Scientist: The target is an SCP2 domain-containing protein from Patulibacter.

Target sequence: MLFTTADDVHESLGRLLQELAVDPDLGARLTHLDTVVQLKCRHPDATVTLVARSAEPARVALGEPGEDVPEPDVVLTMDADVAHHLWLGHQNVAIGVARGFIQAKGDSRKVLDLLGLTGEIVPRYEQLLRAAGREDLLATVAS

Starting minibinder: MSKKEKKEAIIEDLENKIEFVTNAIGFTIRMYIKDYREGKSEESLRKLIRDLKQKILAKKELIKTLEMRKKAN

Predicted starting complex, target first:
Amino acid sequence: MLFTTADDVHESLGRLLQELAVDPDLGARLTHLDTVVQLKCRHPDATVTLVARSAEPARVALGEPGEDVPEPDVVLTMDADVAHHLWLGHQNVAIGVARGFIQAKGDSRKVLDLLGLTGEIVPRYEQLLRAAGREDLLATVAS
Amino acid sequence: MSKKEKKEAIIEDLENKIEFVTNAIGFTIRMYIKDYREGKSEESLRKLIRDLKQKILAKKELIKTLEMRKKAN
């Protein structure tokens, strides 16, 4: 396992989504999707919810969602290691779904619209890991 | 859950996966066309073609599995 605790997941995978949400360009593109996407990781258990409705700024809820978090349009369930490789560009979402590494529930077109940002996600995730002193995660393989 | 209900759940799961991959194929084709029109590099376009081929093969495997599950008793 590449991550030990839910906090490890929140400080890497969750922090990335938070940085995307506040970015002047990517944040606006996220709200244009008008979607709520929930990432449910396993090994360790960790939940991150992106709330990106068109009427309000995009935001991220870490952990189990409270009453202030809307019902998600899409729920993606996967091992934290799979999510890590997804955001490094090592794991294709559609292949992961087909092979059972990723469980996708809800509107698949909203997931694919989010994937349209993939080329901008990889370098940001790499930079985030370096800034956090986690270069060890950049040398890993999918497990 | 009955044996029939388990079979129906497996078939529904396979159908959902096929739909997801089908939509992903369409998305990849649109990205290829967009990137081609924008003059993206030959290497970038070849990567999209490899990605497309992978998705088509994955869809074919899912359809084969679905057909097998529908025939099994």
């Amino acid at each position: 396992m590449l991550f030990t605790t839910a906090d490890d997941v929140h400080e890497s995978l969750g922090r990335l989504l938070q940085e995307l949400a506040v970015d002047p360009d990517l944040g606006a593109r996220l709200t244009h999707l008008d979607t709520v996407v929930q990432l449910k990781c396993r090994h360790p258990d960790a939940t991150v919810t992106l709330v990106a409705r068109s009427a309000e700024p995009a935001r991220v809820a870490l952990g189990e969602p409270g009453e202030d978090v809307p019902e998600p349009d899409v729920v993606l369930t996967m091992d934290a290691d799979v999510a890590h490789h997804l955001w490094l560009g090592h794991q294709n979402v559609a292949i992961g779904v087909a092979r059972g590494f990723i469980q996708a529930k809800g509107d698949s077109r909203k997931v694919l619209d989010l994937l349209g940002l993939t080329g901008e996600i990889v370098p940001r995730y790499e930079q985030l890991l370096r800034a956090a002193g986690r270069e060890d995660l950049l040398a890993t393989v999918a497990s | 859950m009955s044996k029939k209900e388990k079979k129906e759940a497996i078939i529904e799961d396979l159908e959902n996966k096929i739909e997801f991959v089908t939509n992903a194929i369409g998305f990849t084709i649109r990205m290829y066309i967009k990137d081609y029109r924008e003059g993206k590099s030959e290497e970038s376009l070849r990567k999209l073609i490899r990605d497309l081929k992978q998705k088509i093969l994955a869809k074919k495997e899912l359809i084969k599995t679905l057909e097998m599950r529908k025939k099994a008793n």

All structures and binding outcomes here are predictions from modelled interfaces, not measurements.

What does L62F do, in the binder's second helix?

Colleague: Predicted binding is greatly reduced. Leu62 rests against the target's Ala98, and with phenylalanine there the mutant has no reliable bound arrangement. A rigid ring may simply be too bulky for that spot. The starting sequence remains the working design.

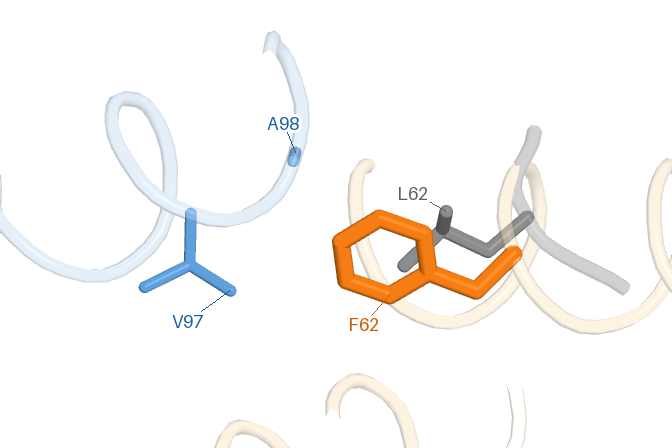
L62F beside the target's Val97 and Ala98, with the old side chain gray, the new one orange and target residues blue. Each close-up shows one of several predicted models, with close polar atoms joined by dashes; the description keeps to bonds found in a majority of the models.

Scientist: What about F20Q, V21F and A24L together, on the first helix?

Colleague: The modelled interface deteriorates sharply, with no dependable placement. The binder's Phe20 had covered a largely hydrophobic target patch of Val93, Ala94, Val97, Ala104, Ser108 and Val111, which polar glutamine probably suits poorly. Val21 grazed the target's Ala94 and Ala98, and Ala24 lay against its Leu112, so enlarging them could add crowding.

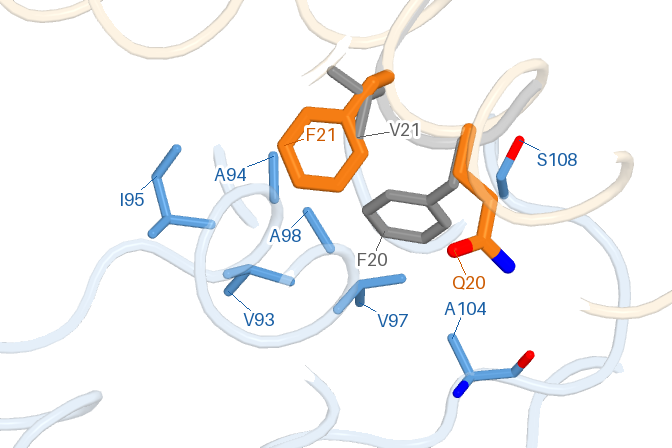
F20Q and V21F, laid onto the earlier design's pose, near target residues including Val93, Ala94, Val97 and Ala98.

Scientist: And F20H, N23H and F27Y, on the same helix?

Colleague: The predicted effect is strongly negative, and the pose is uncertain. Before, the binder's Asn23 hydrogen-bonded to the target's Ser108, while Phe27 lay over target Leu112 and Gly116. Both phenylalanines become more polar rings, which may suit these greasy surfaces less well, but no single change can be blamed.

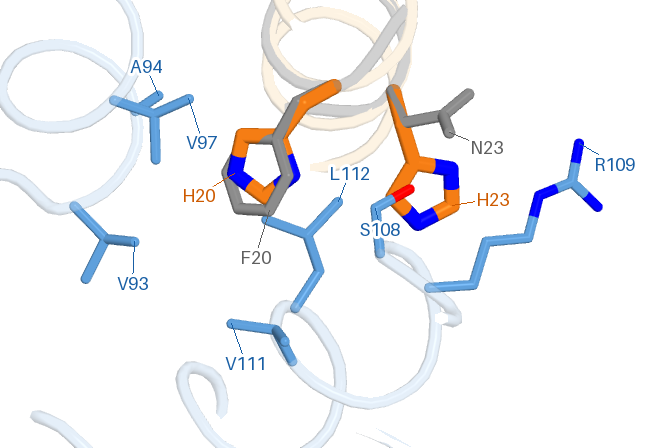
F20H and N23H, superimposed on the earlier pose, with the target's Val97, Ser108, Arg109 and Leu112.

Scientist: How does the mutant with K17R, N23H and R46K fare?

Colleague: Predicted binding is improved, and this becomes the working design. On the first helix, Lys17 touched only the target's Val97. Arg17 also reaches Ala98 and hydrogen-bonds to its backbone, and the binder's Val21 now settles against that alanine. His23 keeps the bond to target Ser108, while position 46, on the second helix, makes no lasting contact either way. Arginine's long reach and hydrogen-bond donors are a plausible cause, though the change isn't isolated.

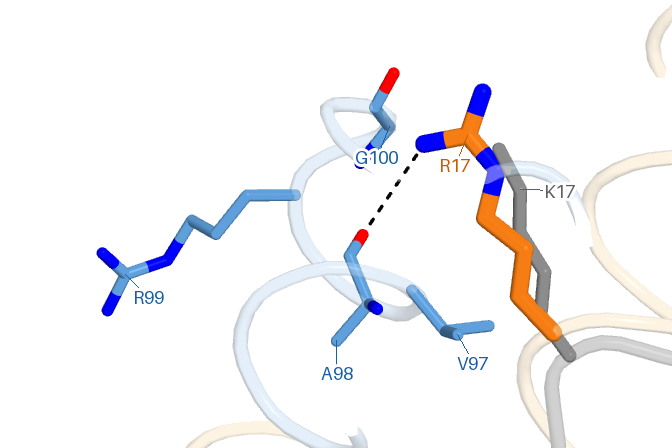
K17R next to the target's Val97, Ala98, Arg99 and Gly100.

Scientist: From there, what happens with R17V, H23D and F27V?

Colleague: The modelled interaction gets much weaker, leaving no trustworthy pose. Valine's side chain cannot supply Arg17's hydrogen bond to the target backbone, and it offers less surface than Phe27 to cover target Leu112 and Gly116. Aspartate's part, in place of His23 beside target Ser108, can't be separated out.

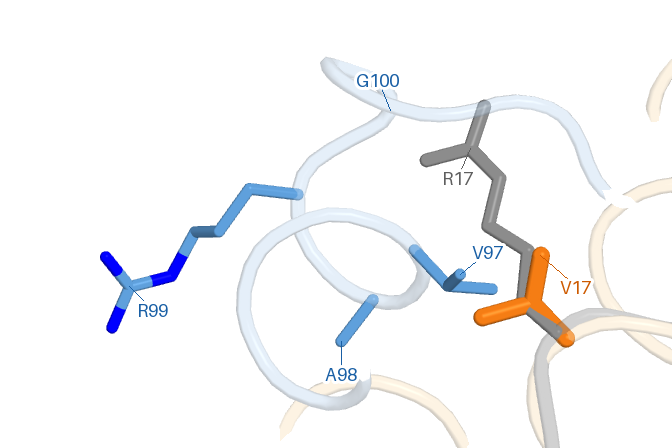
R17V, placed on the earlier pose, beside target residues Val97 through Gly100.

Scientist: Suppose the changes are R17H, F20L and F27Q.

Colleague: Predicted binding is heavily reduced, and the binder finds no convincing position. Histidine is shorter than the arginine that reached target Ala98, leucine lacks Phe20's broad face, and glutamine puts a polar group by target Leu112. Any of these could contribute.

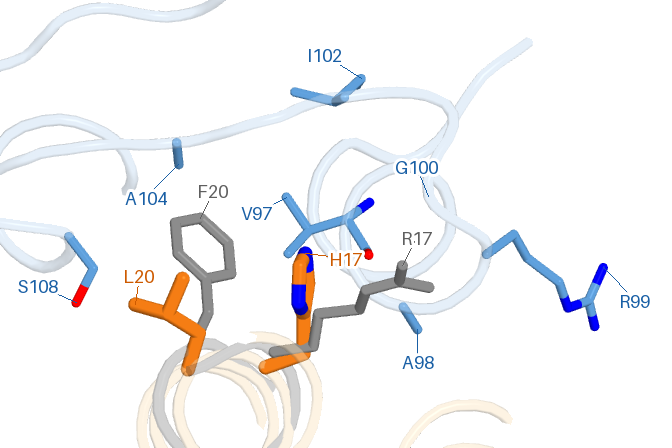
F20L and R17H, overlaid on the earlier pose, with the target's Val97, Ala98, Ala104 and Ser108.

Scientist: What about F20V and F27H, with Q54S on the second helix?

Colleague: The predicted effect is negative. Of the target patch under Phe20, Val20 retains only Val97. His27 makes no stable contact, and Ser54 merely brushes the target's Ile95, which Gln54 had leaned on. The binder also loses His23's bond to Ser108 and Lys55's contact with Ala94. Its Asn16 gains a bond to the target's Ala104 backbone, apparently too little to offset the lost packing.

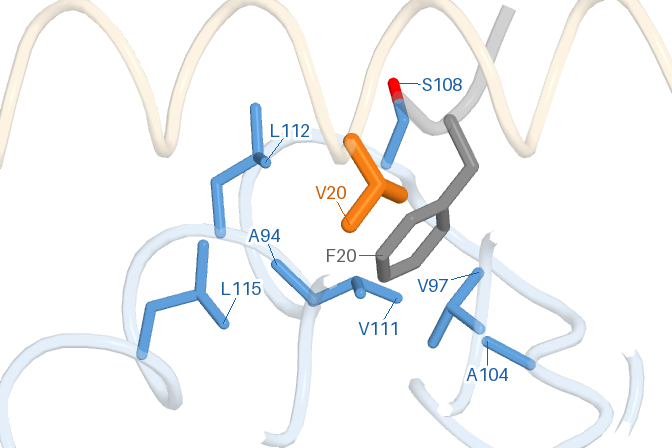
F20V among target residues including Ala94, Val97, Ala104 and Val111.

Scientist: And K55H alone, on the second helix?

Colleague: The modelled interaction gets stronger. Lys55 lay against the target's Ala94. His55 keeps that contact, adds Ile95 and hydrogen-bonds to Asn92 in a target loop. Its ring offers both a flat packing surface and polar nitrogens, which seems to suit this border between hydrophobic and polar residues. His55 joins the working design.

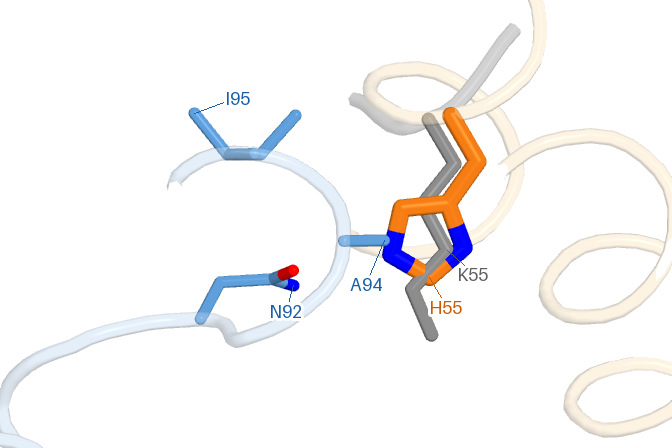
K55H with the target's Asn92, Ala94 and Ile95.

Scientist: What does A58T do, a turn further along?

Colleague: The modelled interface deteriorates badly. Threonine, like alanine, only skims the target's Ile95 and Ala98. But the binder's His55 loses its bond to Asn92 and its contact with Ala94, even as Gln54 moves against Ile95. The branched side chain may shift how this helix sits, so a light contact needn't mean spare room.

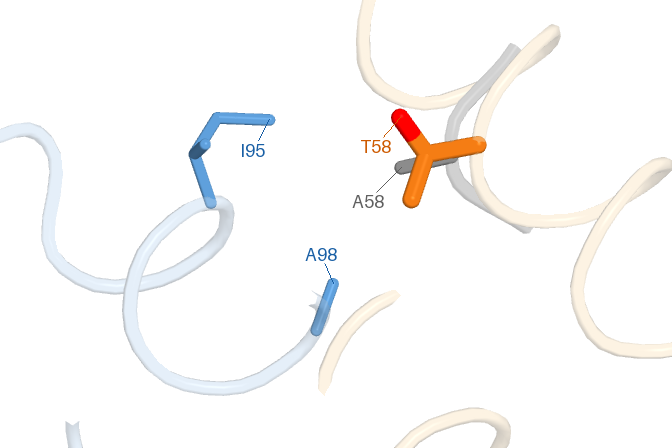
A58T facing the target's Ile95 and Ala98.

Scientist: How about K3E, H23D and S41D?

Colleague: Predicted binding is essentially unchanged, so the working design stays. Binder positions 3, in the first helix, and 41, in the loop, have no persistent target contact before or after. Asp23 does what His23 does, bonding to the target's Ser108 and lying against Arg109. That suggests the earlier mutant containing H23D suffered mainly from its other changes.

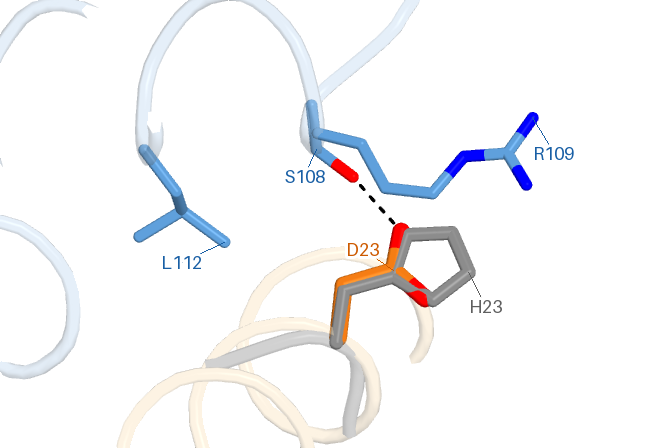
H23D near the target's Ser108, Arg109 and Leu112.

Scientist: What does R17E do by itself?

Colleague: The predicted effect is large and negative. Glu17 still touches the target's Val97 but loses Ala98 and the backbone bond, as expected if that bond needs a donor. The binder's Phe20 also slips off Ala94 and Ala104, and His55 off Ile95. New contacts from Val21 to target Ala94 and from Gln54 to target Asn92 don't compensate. Position 17 appears to help seat the whole interface.

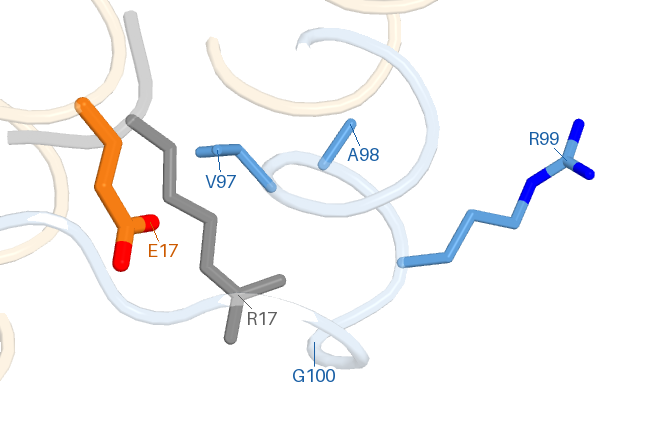
R17E alongside the target's Val97, Ala98, Arg99 and Gly100.

Scientist: And the aromatic set R17Y, F20Y and L62F?

Colleague: Predicted binding is sharply reduced, with no well-defined pose. L62F was already damaging alone. Here Arg17's interaction with target Ala98 is also put at risk, and a hydroxyl enters Phe20's patch, which in the working design includes target Leu112. The tyrosines' own effects remain unresolved.

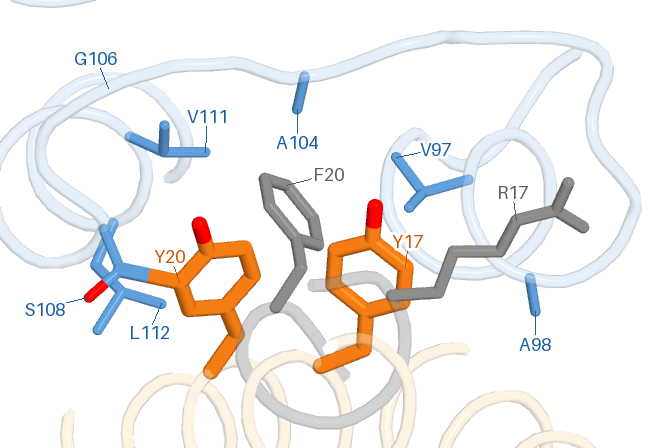
F20Y and R17Y with target residues including Val97, Ala98, Ala104 and Val111.

Scientist: What if leucine goes in through V21L, F27L and H55L?

Colleague: The modelled interaction gets far weaker. Leu21 keeps the target's Ala98, but Leu27 holds only Leu112, giving up Gly116. Leu55 packs against Ala94 and Ile95 yet cannot bond to Asn92, which the binder's Asp51 picks up instead. Arg17 also loses its packing on target Ala98, and Phe20 loses Val93 and Ala104. Shape seems to matter here as well as hydrophobicity.

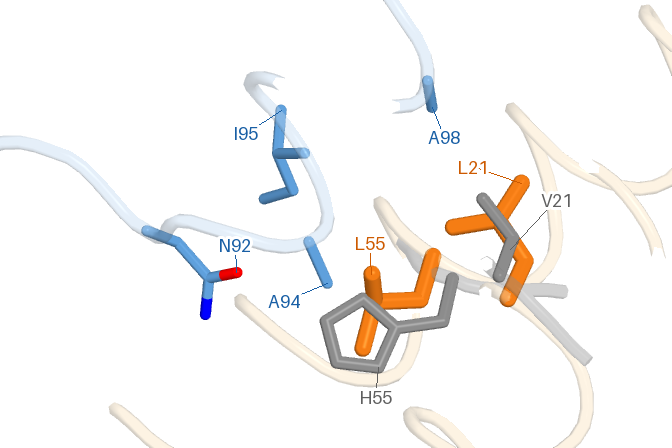
H55L and V21L beside the target's Asn92, Ala94, Ile95 and Ala98.

Scientist: How do R17E, V21Y and F27K turn out?

Colleague: The modelled interface deteriorates severely, and no credible pose emerges. R17E could account for that alone. Tyrosine may also crowd the target's Ala98, where Val21 fits, and lysine brings a charge to the Leu112 and Gly116 surface that Phe27 covered.

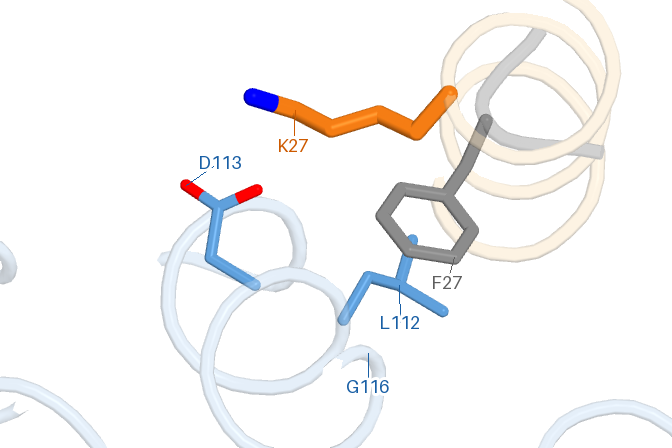
F27K, mapped onto the earlier pose, near the target's Leu112, Asp113 and Gly116.

Scientist: What about H23E, Q54E and H55I?

Colleague: Predicted binding is reduced. Glu23 loses the bond to the target's Ser108 and the contact with Arg109, only brushing Ser108 and Leu112. Ile55 keeps target Ala94 and Ile95 but not the Asn92 bond. Glu54 sits more firmly on Ile95 than Gln54 did, while the binder's Arg17 gains a bond to the Val97 backbone and stops packing on Ala98. The lost hydrogen bonds are a likely cause, though their shares are unknown.

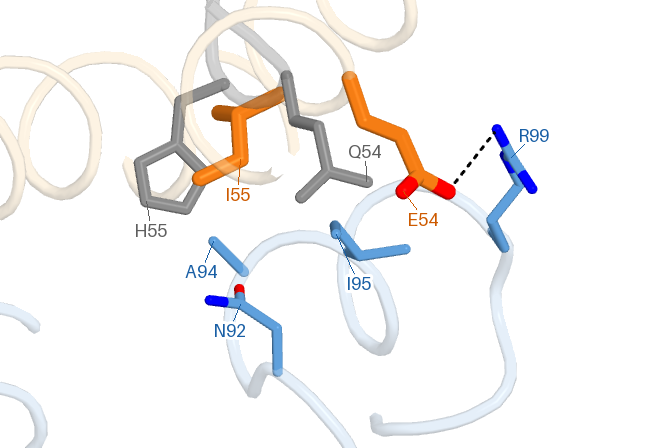
H55I and Q54E with the target's Asn92, Ala94, Ile95 and Arg99.

Scientist: And R17Y, D51T and L62R?

Colleague: The predicted effect is strongly negative, with the binder's placement unresolved. Arg17 and Leu62 both met the target's Ala98, and they give way to a stiff ring and a long charged chain, which may fit it poorly. Asp51, on the second helix, only grazed target Asn92, so its contacts say little about threonine's role.

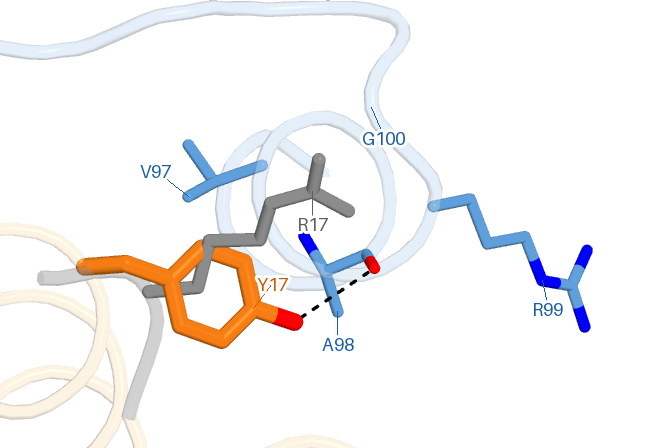
R17Y beside target residues Val97 through Gly100.

Scientist: Which design comes out best overall?

Colleague: The one carrying K17R, N23H, R46K and K55H. Its predicted binding is greatly improved over the start, and its interface is modelled with confidence.

Final sequence: MSKKEKKEAIIEDLENRIEFVTHAIGFTIRMYIKDYREGKSEESLKKLIRDLKQHILAKKELIKTLEMRKKAN

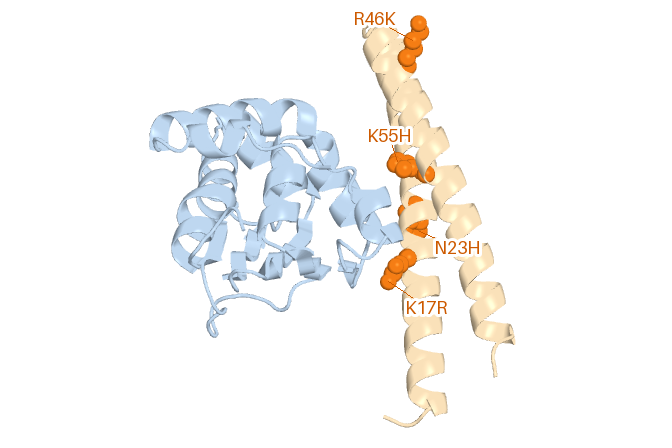
The final complex, with the target pale blue, the binder pale orange and side chains that differ from the start as orange spheres.

Scientist: So what does this target want from a binder?

Colleague: The predictions favor a hydrophobic center with hydrogen bonds around it. Binder Phe20 covers the patch around target Val97 and Val111, and Phe27 spans Leu112 and Gly116. Every mutant replacing either has weaker predicted binding, though neither was changed alone. Compact Val21 and Ala24 fill in against target Ala98 and Leu112, and Leu62 also meets Ala98.

At the edges, the predictions favor arginine at binder position 17, reaching the target's Ala98 backbone, and histidine at 55, packing on Ala94 and Ile95 while bonding to Asn92. Position 23 suits a fairly short polar side chain that bonds to target Ser108, such as histidine, aspartate or asparagine.

The clearest things to avoid in the binder are glutamate at 17, threonine at 58 and phenylalanine at 62, each costly alone in the predictions. Smaller or more polar side chains at 20 and 27, and purely hydrophobic ones at 55, also look unfavorable.